# Side-chain changes in a minibinder against an SseB domain protein

The starting design was a 76-residue minibinder that laid two helices against its target, an SseB protein N-terminal domain-containing protein from Micrococcaceae. Every structure and outcome described here was computed, and none was measured.

Target sequence: MAQWQDEFAELATAWAAVRGFEAAPDGDGVRAQGADMQEFIYPWQRAGDSVPISALQSGAVLTLVTANPQEAADFAASQGMAEADTFVLLTVPTADLDGAPPLPENAGVAQAPLELYDLVEVAVFDTPVASGRIRVEDGVAMVGGLQLPADDVEGRFEPVVLAALADEAFVHGVDTLSTVVPPEQVARYVDAGWTVTAHLASYRSAK

Starting design: HSQAQRFAAMIKRGFIKDAREFERTILILLRQLTKEQFEEMLKDFKERYKDDPELMELYDLAMEIMDEYYAELENQ

A model of the two together, with the target as the first chain:
Amino acid sequence: MAQWQDEFAELATAWAAVRGFEAAPDGDGVRAQGADMQEFIYPWQRAGDSVPISALQSGAVLTLVTANPQEAADFAASQGMAEADTFVLLTVPTADLDGAPPLPENAGVAQAPLELYDLVEVAVFDTPVASGRIRVEDGVAMVGGLQLPADDVEGRFEPVVLAALADEAFVHGVDTLSTVVPPEQVARYVDAGWTVTAHLASYRSAK
Amino acid sequence: HSQAQRFAAMIKRGFIKDAREFERTILILLRQLTKEQFEEMLKDFKERYKDDPELMELYDLAMEIMDEYYAELENQ
């Protein structure tokens, strides 16, 4: 059984949290709550797995997390579910992210605890230029909300943000970072040493 | 752990008594939270750590930074 399956509730809760949503247990998955919408996040590996398809009729989003994306897509099509988005779950050992290069004298790093996640922020001349979010939920450390300047061509700020996020995971005894990204970003992460561990697809009501 | 507990842990981990980094963290919180949310977090912090003189000194400093921050916003 893959690691994300063993800690699914923690993973889904942490992913909701770095997006600003509170989550609660719901069957074999979680229910994440935003201001005007709900998202149900459920594992799906094979036909017969139970997921709350009826939530689509009430305007919720249903997100399936799977190692078998073609089978999940076939299942969704057989149920008349309309695919809205897809994503990929990636992981990296925290040890691979320590040792960021030093920042220039006019730059600094800070971290602050918010309600659902911690925020790491890099500022240059007191102006925020890069940031990232982390939620540690038991054995899972989920990173999200990574914002980098377009001119971070030399990769100056990204290693600093990732190292600070990895340090936060380390303080909680978690040796692996997880992140969920759109498919077009996957190659960049894999080239940087991250490993694909699962696929996600989100569905909405057609009306 | 509550937001206040996580804040206290961050203070003690590697930045205890570094006023520059403390102020940067408070400014992040003030930019990310409403005034009411920031005050609620500090109220919880005070209730939990009222018997810790070092943390209460930083509580007082956070309140001063908040007052300055909102006074400056009123001038923009």
């Amino acid at each position: 059984m893959a690691q994300w399956q063993d800690e699914f509730a923690e993973l889904a809760t942490a992913w909701a949290a770095v997006r600003g949503f509170e989550a609660a247990p719901d069957g074999d998955g979680v229910r994440a709550q935003g201001a005007d919408m709900q998202e149900f996040i459920y594992p799906w590996q094979r036909a017969g797995d139970s997921v709350p398809i009826s939530a689509l009729q009430s305007g919720a989003v249903l997100t399936l997390v799977t190692a078998n994306p073609q089978e999940a897509a076939d299942f969704a099509a057989s149920q008349g579910m309309a695919e809205a988005d897809t994503f990929v779950l990636l992981t990296v050992p925290t040890a691979d992210l320590d040792g960021a290069p030093p920042l220039p004298e006019n730059a600094g790093v800070a971290q602050a605890p918010l309600e659902l996640y911690d925020l790491v922020e890099v500022a240059v001349f007191d102006t925020p230029v890069a940031s990232g979010r982390i939620r540690v939920e038991d054995g899972v450390a989920m990173v999200g909300g990574l914002q980098l300047p377009a001119d971070d061509v030399e990769g100056r700020f990204e290693p600093v943000v990732l190292a600070a996020l990895a340090d936060e995971a380390f303080v909680h005894g978690v040796d692996t970072l997880s992140t969920v990204v759109p498919p077009e970003q996957v190659a960049r992460y894999v080239d940087a040493g991250w490993t694909v561990t699962a696929h996600l697809a989100s569905y909405r009501s057609a009306k | 752990h509550s937001q206040a507990q996580r804040f206290a842990a961050m203070i003690k981990r590697g930045f205890i008594k570094d006023a520059r980094e403390f102020e940067r963290t408070i400014l992040i919180l003030l930019r990310q939270l409403t005034k009411e949310q920031f005050e609620e977090m500090l109220k919880d912090f005070k209730e939990r750590y009222k018997d810790d003189p070092e943390l209460m000194e930083l509580y007082d400093l956070a309140m001063e930074i908040m007052d300055e921050y909102y006074a400056e916003l009123e001038n923009q």

The binder sat over a stretch of target strand and loop running from A110 to E121. On its first helix, Q3, R6, F7 and M10 gathered around the target's P113, while R6 and R13 formed salt bridges with the target's D118 and E168, respectively. On its second helix, T25, I28 and L29 covered the target's A112, and R31 paired with the target's E121. Binder residues Q32 and L33 rested against the target's L114.

Each trial changed the best design available at that point, called the parent sequence.

## Trial 1: I28->K

The binder's I28, on the second helix, lay against the target's A110, A112 and E121. Swapping in lysine was predicted to leave a far weaker binder. The variant could not be placed reliably on the target, so its contacts were unknown. A plausible reason was the cost of taking a charged group out of water and setting it over two alanines. The parent sequence was kept.

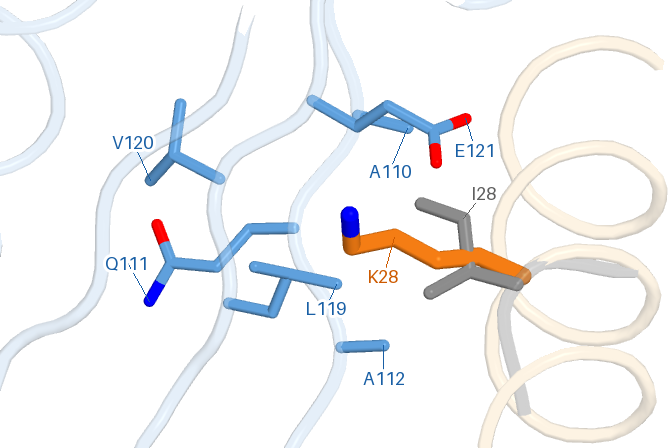
I28->K near target A110, A112 and E121, with the variant laid onto the parent's pose, the old side chain in gray, the new one in orange and target residues in blue. Throughout, dashed lines are the polar contacts of just the one model drawn; the text follows the consensus of the predictions, so the two can differ.

## Trial 2: F15->K

F15, in the loop after the binder's first helix, had no lasting contact with the target. With lysine there, the binder was expected to bind more avidly than the parent sequence. K15 formed a hydrogen bond with the target's Q111 and a salt bridge with its D167. The long, positively charged side chain apparently reached polar partners that phenylalanine could not use. The change was carried forward.

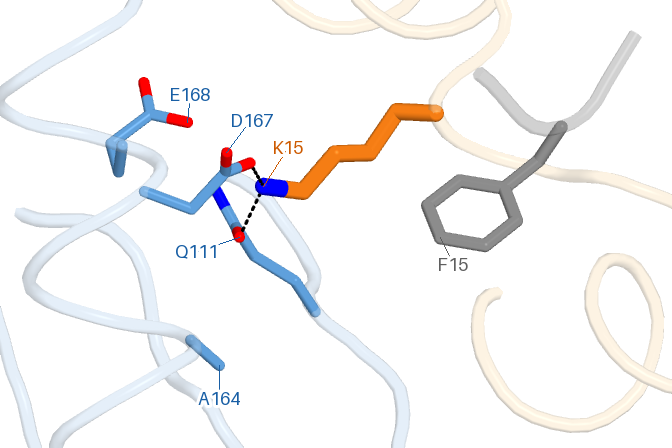
F15->K near target Q111, D167 and E168, with the old binder laid onto the new pose.

## Trial 3: L29->R and Q32->D

On the second helix, L29 touched the target's A112 and P113, and Q32 touched its L114 and L119. Together, the changes were predicted to reduce affinity sharply, and neither was kept. R29 retained both neighbors, whereas D32 reached only L114. The binder's R24 gained a salt bridge with target D126, but Q3 lost its hold on target P113, and I28 left target A110. Placing two charges on a largely nonpolar surface was probably costly, although their effects could not be separated.

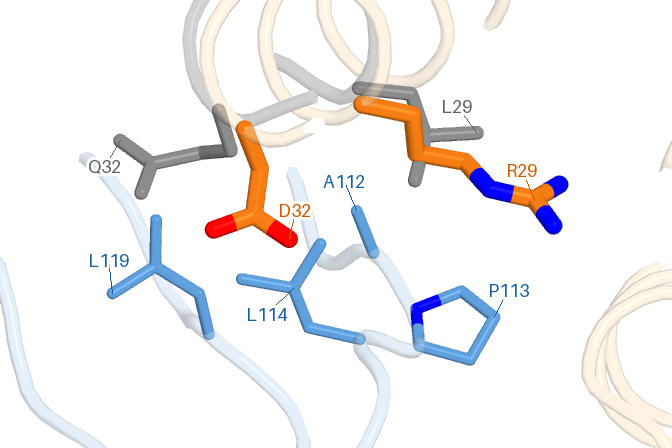
L29->R and Q32->D beside target A112, P113, L114 and L119.

## Trial 4: T25->V

T25, on the second helix, made a hydrogen bond to the backbone of target Q111 and leaned on target A112. Valine left the modelled binding about as tight as that of the parent sequence, which was retained. V25 still touched A112 but lacked a hydroxyl for the hydrogen bond. Because threonine and valine are nearly the same shape, fit seemed to matter more here than that bond.

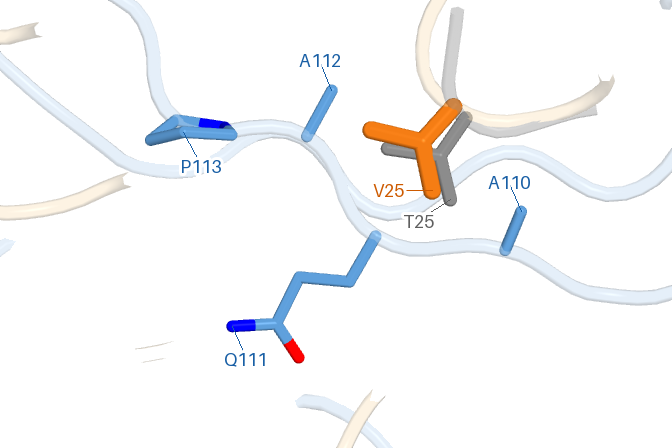
T25->V beside the target strand from A110 to P113.

## Trial 5: T25->Y and Q32->V

This trial replaced both T25, which met the target's Q111 and A112, and Q32, which met its L114 and L119. The computed result was a large regression from the parent sequence, and the pair was dropped. Y25 lay on A112 and P113, and V32 touched only L114. The binder's Q3, F7 and L29 all lost their packing against target P113, although Q3 gained a hydrogen bond to the backbone of target E115. The bulky tyrosine may have crowded its neighbors off the proline, but valine could also have contributed.

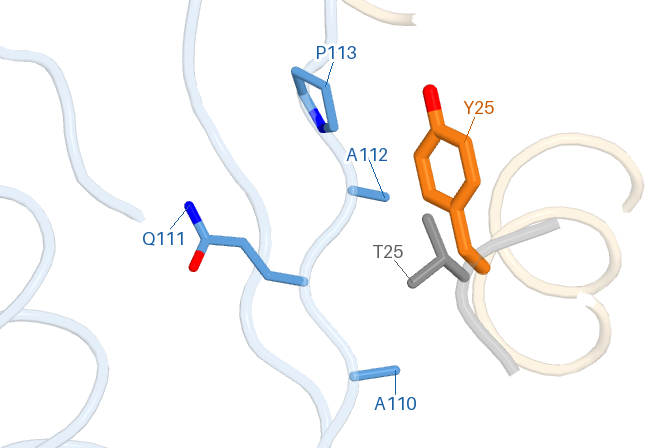
T25->Y beside target Q111, A112 and P113.

## Trial 6: F7->L and L29->M

F7 on the first helix and L29 on the second both touched the target's P113, and L29 also touched its A112. Swapping in this pair was predicted to give a stronger binder. L7 and M29 both settled against P113. Elsewhere, the binder's K15 gained packing against target Q111, L33 did so against target L114, and Q3 traded packing at target P113 for E115. The new side chains perhaps fitted better around the proline while keeping its surroundings nonpolar. Neither was tested alone, and both entered the parent sequence.

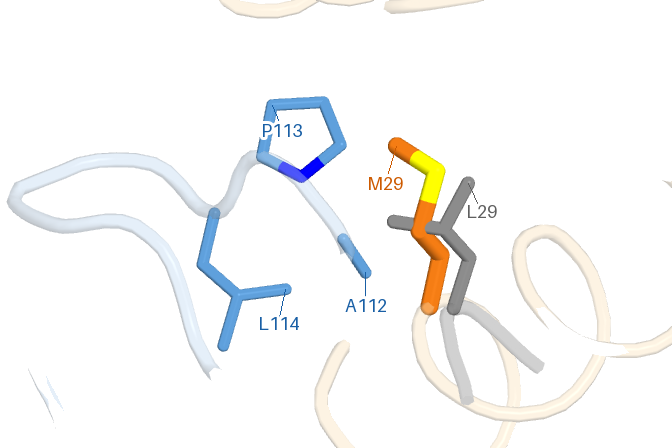
L29->M beside target A112, P113 and L114.

## Trial 7: R13->S and T25->V

R13, on the first helix, formed a salt bridge with the target's E168, while T25 met its Q111 backbone and A112. The variant was expected to bind about as avidly as the parent sequence and was not adopted. S13 made no lasting contact, and V25 kept only A112. The binder's K15, however, picked up a salt bridge with E168, which may have made up for the missing arginine.

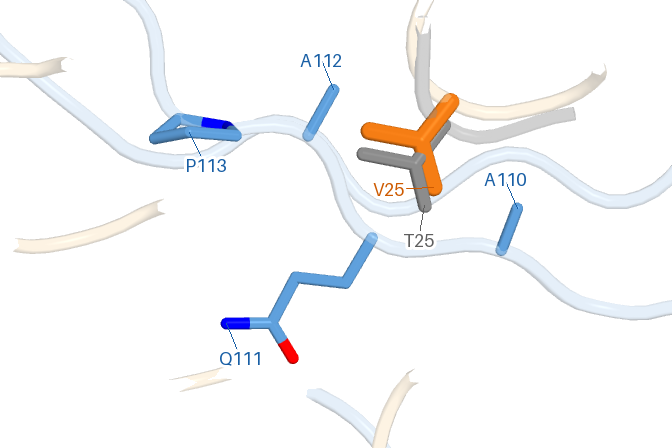
T25->V with target A110, Q111, A112 and P113.

## Trial 8: I28->K

In the parent sequence, now carrying L7, K15 and M29, I28 still covered the target's A110, A112 and E121. Lysine was predicted to reduce affinity greatly and was rejected. K28 formed a salt bridge with E121 and stayed on A112, but left A110. Meanwhile, the binder's R31 lost its own bridge to E121, and Q32 and L33 slipped from target L119 and L114, respectively. The new ion pair thus seemed only to replace an existing one, at the expense of nonpolar packing.

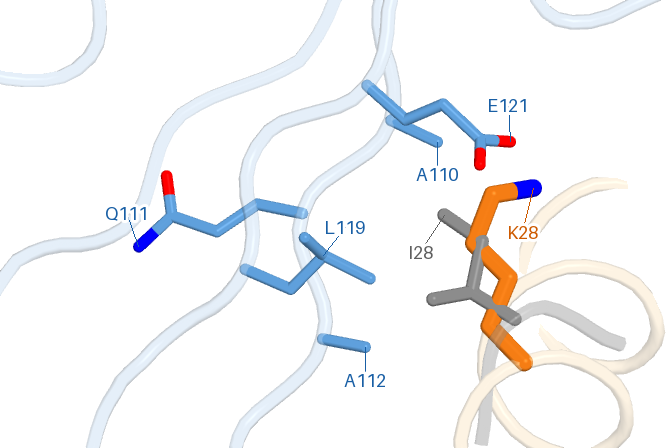
I28->K among target A110, A112, L119 and E121.

## Trial 9: R13->P and L33->I

R13 paired with the target's E168, and L33, in the loop after the second helix, touched the target's L114. The two changes made for a looser binder in the prediction, so the parent sequence stood. P13 had no stable partner, and I33 only grazed L114. The binder's K15 again took up E168 but lost its packing against target Q111. Since losing the arginine had been tolerated in trial 7, likelier causes were proline's tendency to disturb helices, the poorer contact at position 33, or both.

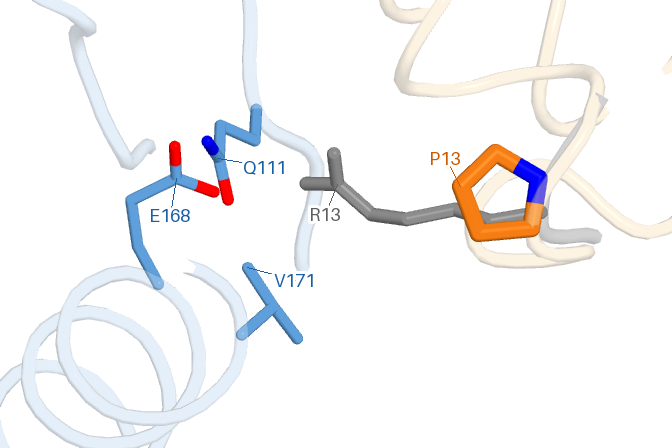
R13->P near target Q111, E168 and V171.

## Trial 10: R13->M and I28->N

Here R13, the partner of target E168, was changed along with I28, which lay over target A110, A112 and E121. Predicted binding fell far below that of the parent sequence, and both changes were discarded. M13 touched target V171, while the binder's K15 bridged to E168 and stopped packing against target Q111. N28 made a hydrogen bond to E121 and touched target L119, but left both alanines. The lysine trials suggested that polarity at position 28 was responsible, though this pair did not isolate it.

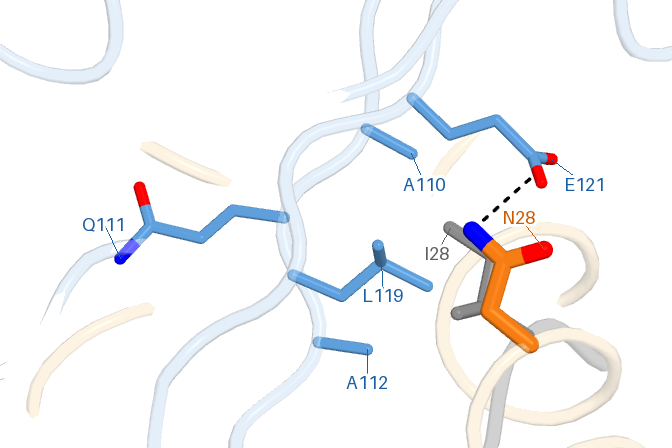
I28->N among target A110, A112, L119 and E121.

## Trial 11: M10->I and R31->K

M10, on the first helix, rested on the target's Q111 and P113, and R31, on the second, paired with its E121. Swapping in isoleucine and lysine was predicted to leave a roughly equal binder, and the parent sequence was kept. I10 held the same neighbors, but K31 found no lasting partner. The binder also lost K15's packing and T25's hydrogen bond at target Q111, and I28's contact with target A110, while R13 gained target V171. The contacts did not explain why these losses cost so little.

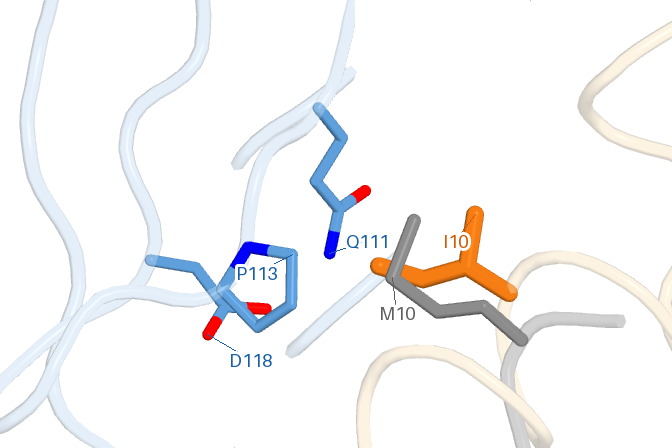
M10->I beside target Q111, P113 and D118.

## Trial 12: I28->Q

Glutamine replaced the isoleucine lying against the target's A110, A112 and E121. This variant was expected to bind less avidly than the parent sequence and was set aside. Q28 kept all of those neighbors, and the only contact lost was the packing of binder K15 against target Q111. The difference probably lay in chemistry, since an amide gives up favorable bonds to water when it covers alanine methyl groups, whereas isoleucine benefits from burial.

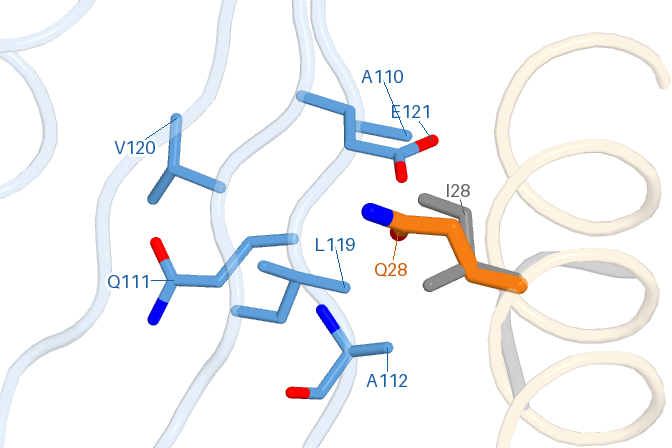
I28->Q among target A110, A112, L119 and E121.

## Trial 13: Q3->I and Q32->N

Q3, early in the first helix, made a hydrogen bond to the backbone of target P113 and touched target L114 and E115. Q32 lay against target L114 and L119. The pair of changes was predicted to make a tighter binder and was carried forward. I3 packed against P113, L114 and E115, while the shorter N32 kept only L114. The binder's R6 gained a hydrogen bond to the backbone of target Y117, and R13 reached target V171. Nonpolar packing at position 3 may have outweighed the lost hydrogen bond, but neither change could be credited alone.

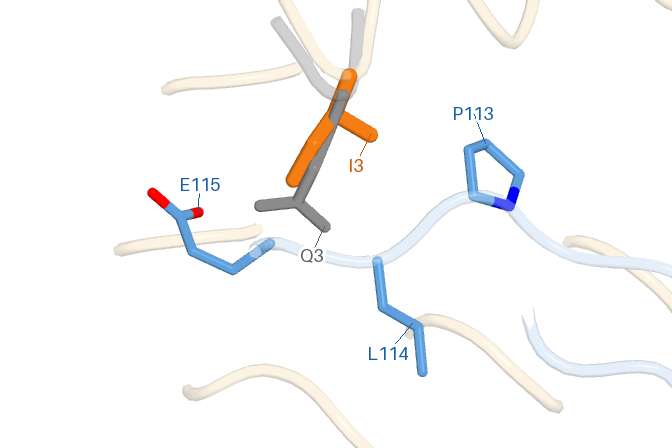
Q3->I beside target P113, L114 and E115.

## Trial 14: R24->N

R24, on the second helix, leaned on the target's A110. With asparagine, modelled binding was neither appreciably tighter nor looser, and the parent sequence was retained. N24 only brushed A110, and the binder's I28 gained contact with target L119. The arginine's packing therefore appeared to contribute little.

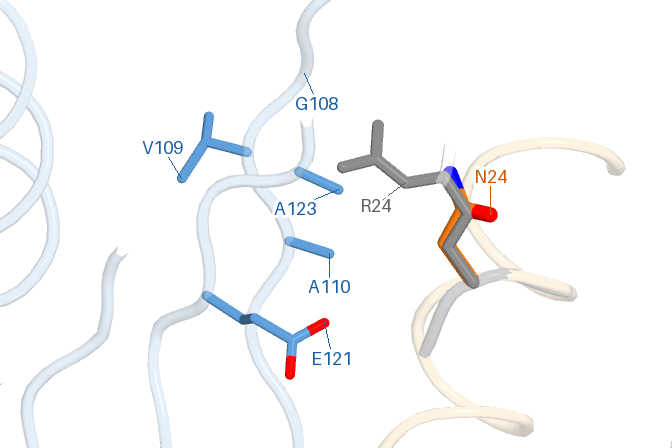
R24->N near target G108, V109, A110 and E121.

## Trial 15: I28->K

With I3 and N32 now in the parent sequence, lysine again replaced I28 over the target's A110, A112 and E121. The computed outcome was a large regression, and isoleucine stayed. No reliable placement of the variant emerged, so there were no contacts to interpret. As before, a charge probably suited this nonpolar patch poorly.

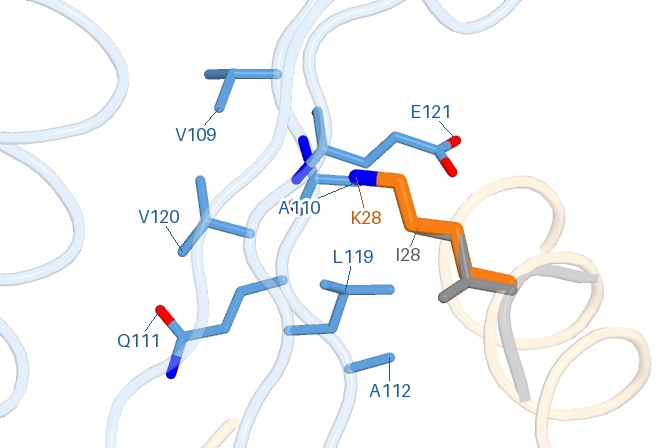
I28->K near target A110, A112 and E121, with the variant laid onto the parent's pose.

## The resulting design and the target's preferences

The best design overall carried Q3->I, F7->L, F15->K, L29->M and Q32->N. It was predicted to bind far better than the starting design, and its interface was modelled with confidence.

Final sequence: HSIAQRLAAMIKRGKIKDAREFERTILIMLRNLTKEQFEEMLKDFKERYKDDPELMELYDLAMEIMDEYYAELENQ

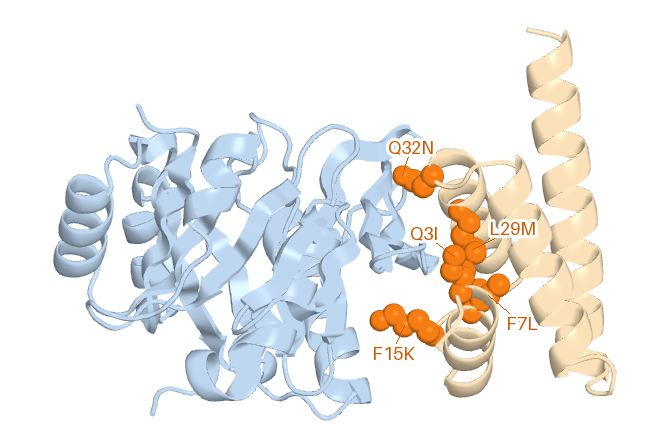
The whole final complex, with the target in pale blue, the binder in pale orange and the side chains that differ from the start as orange spheres.

The predictions favored a nonpolar cover over the target's A110, A112, P113 and L114. Binder position 28 gave the clearest evidence, with isoleucine preferred to every polar or charged replacement tried. The favored side chains around target P113 were I3, L7, M10 and M29, with isoleucine also tolerated at position 10. Position 25 accommodated a small, branched residue, either threonine or valine.

Around this core, the predictions favored positive side chains facing the target's acidic residues, most clearly K15 near target D167. The binder's R6 held target D118 and the nearby backbone but was never varied, whereas the salt bridges of R13 and R31 each appeared dispensable. The predictions argued most firmly against lysine or an amide at position 28. On the less certain evidence of paired changes, they also disfavored charges at positions 29 and 32, tyrosine at 25 with valine at 32, and proline at 13 with isoleucine at 33.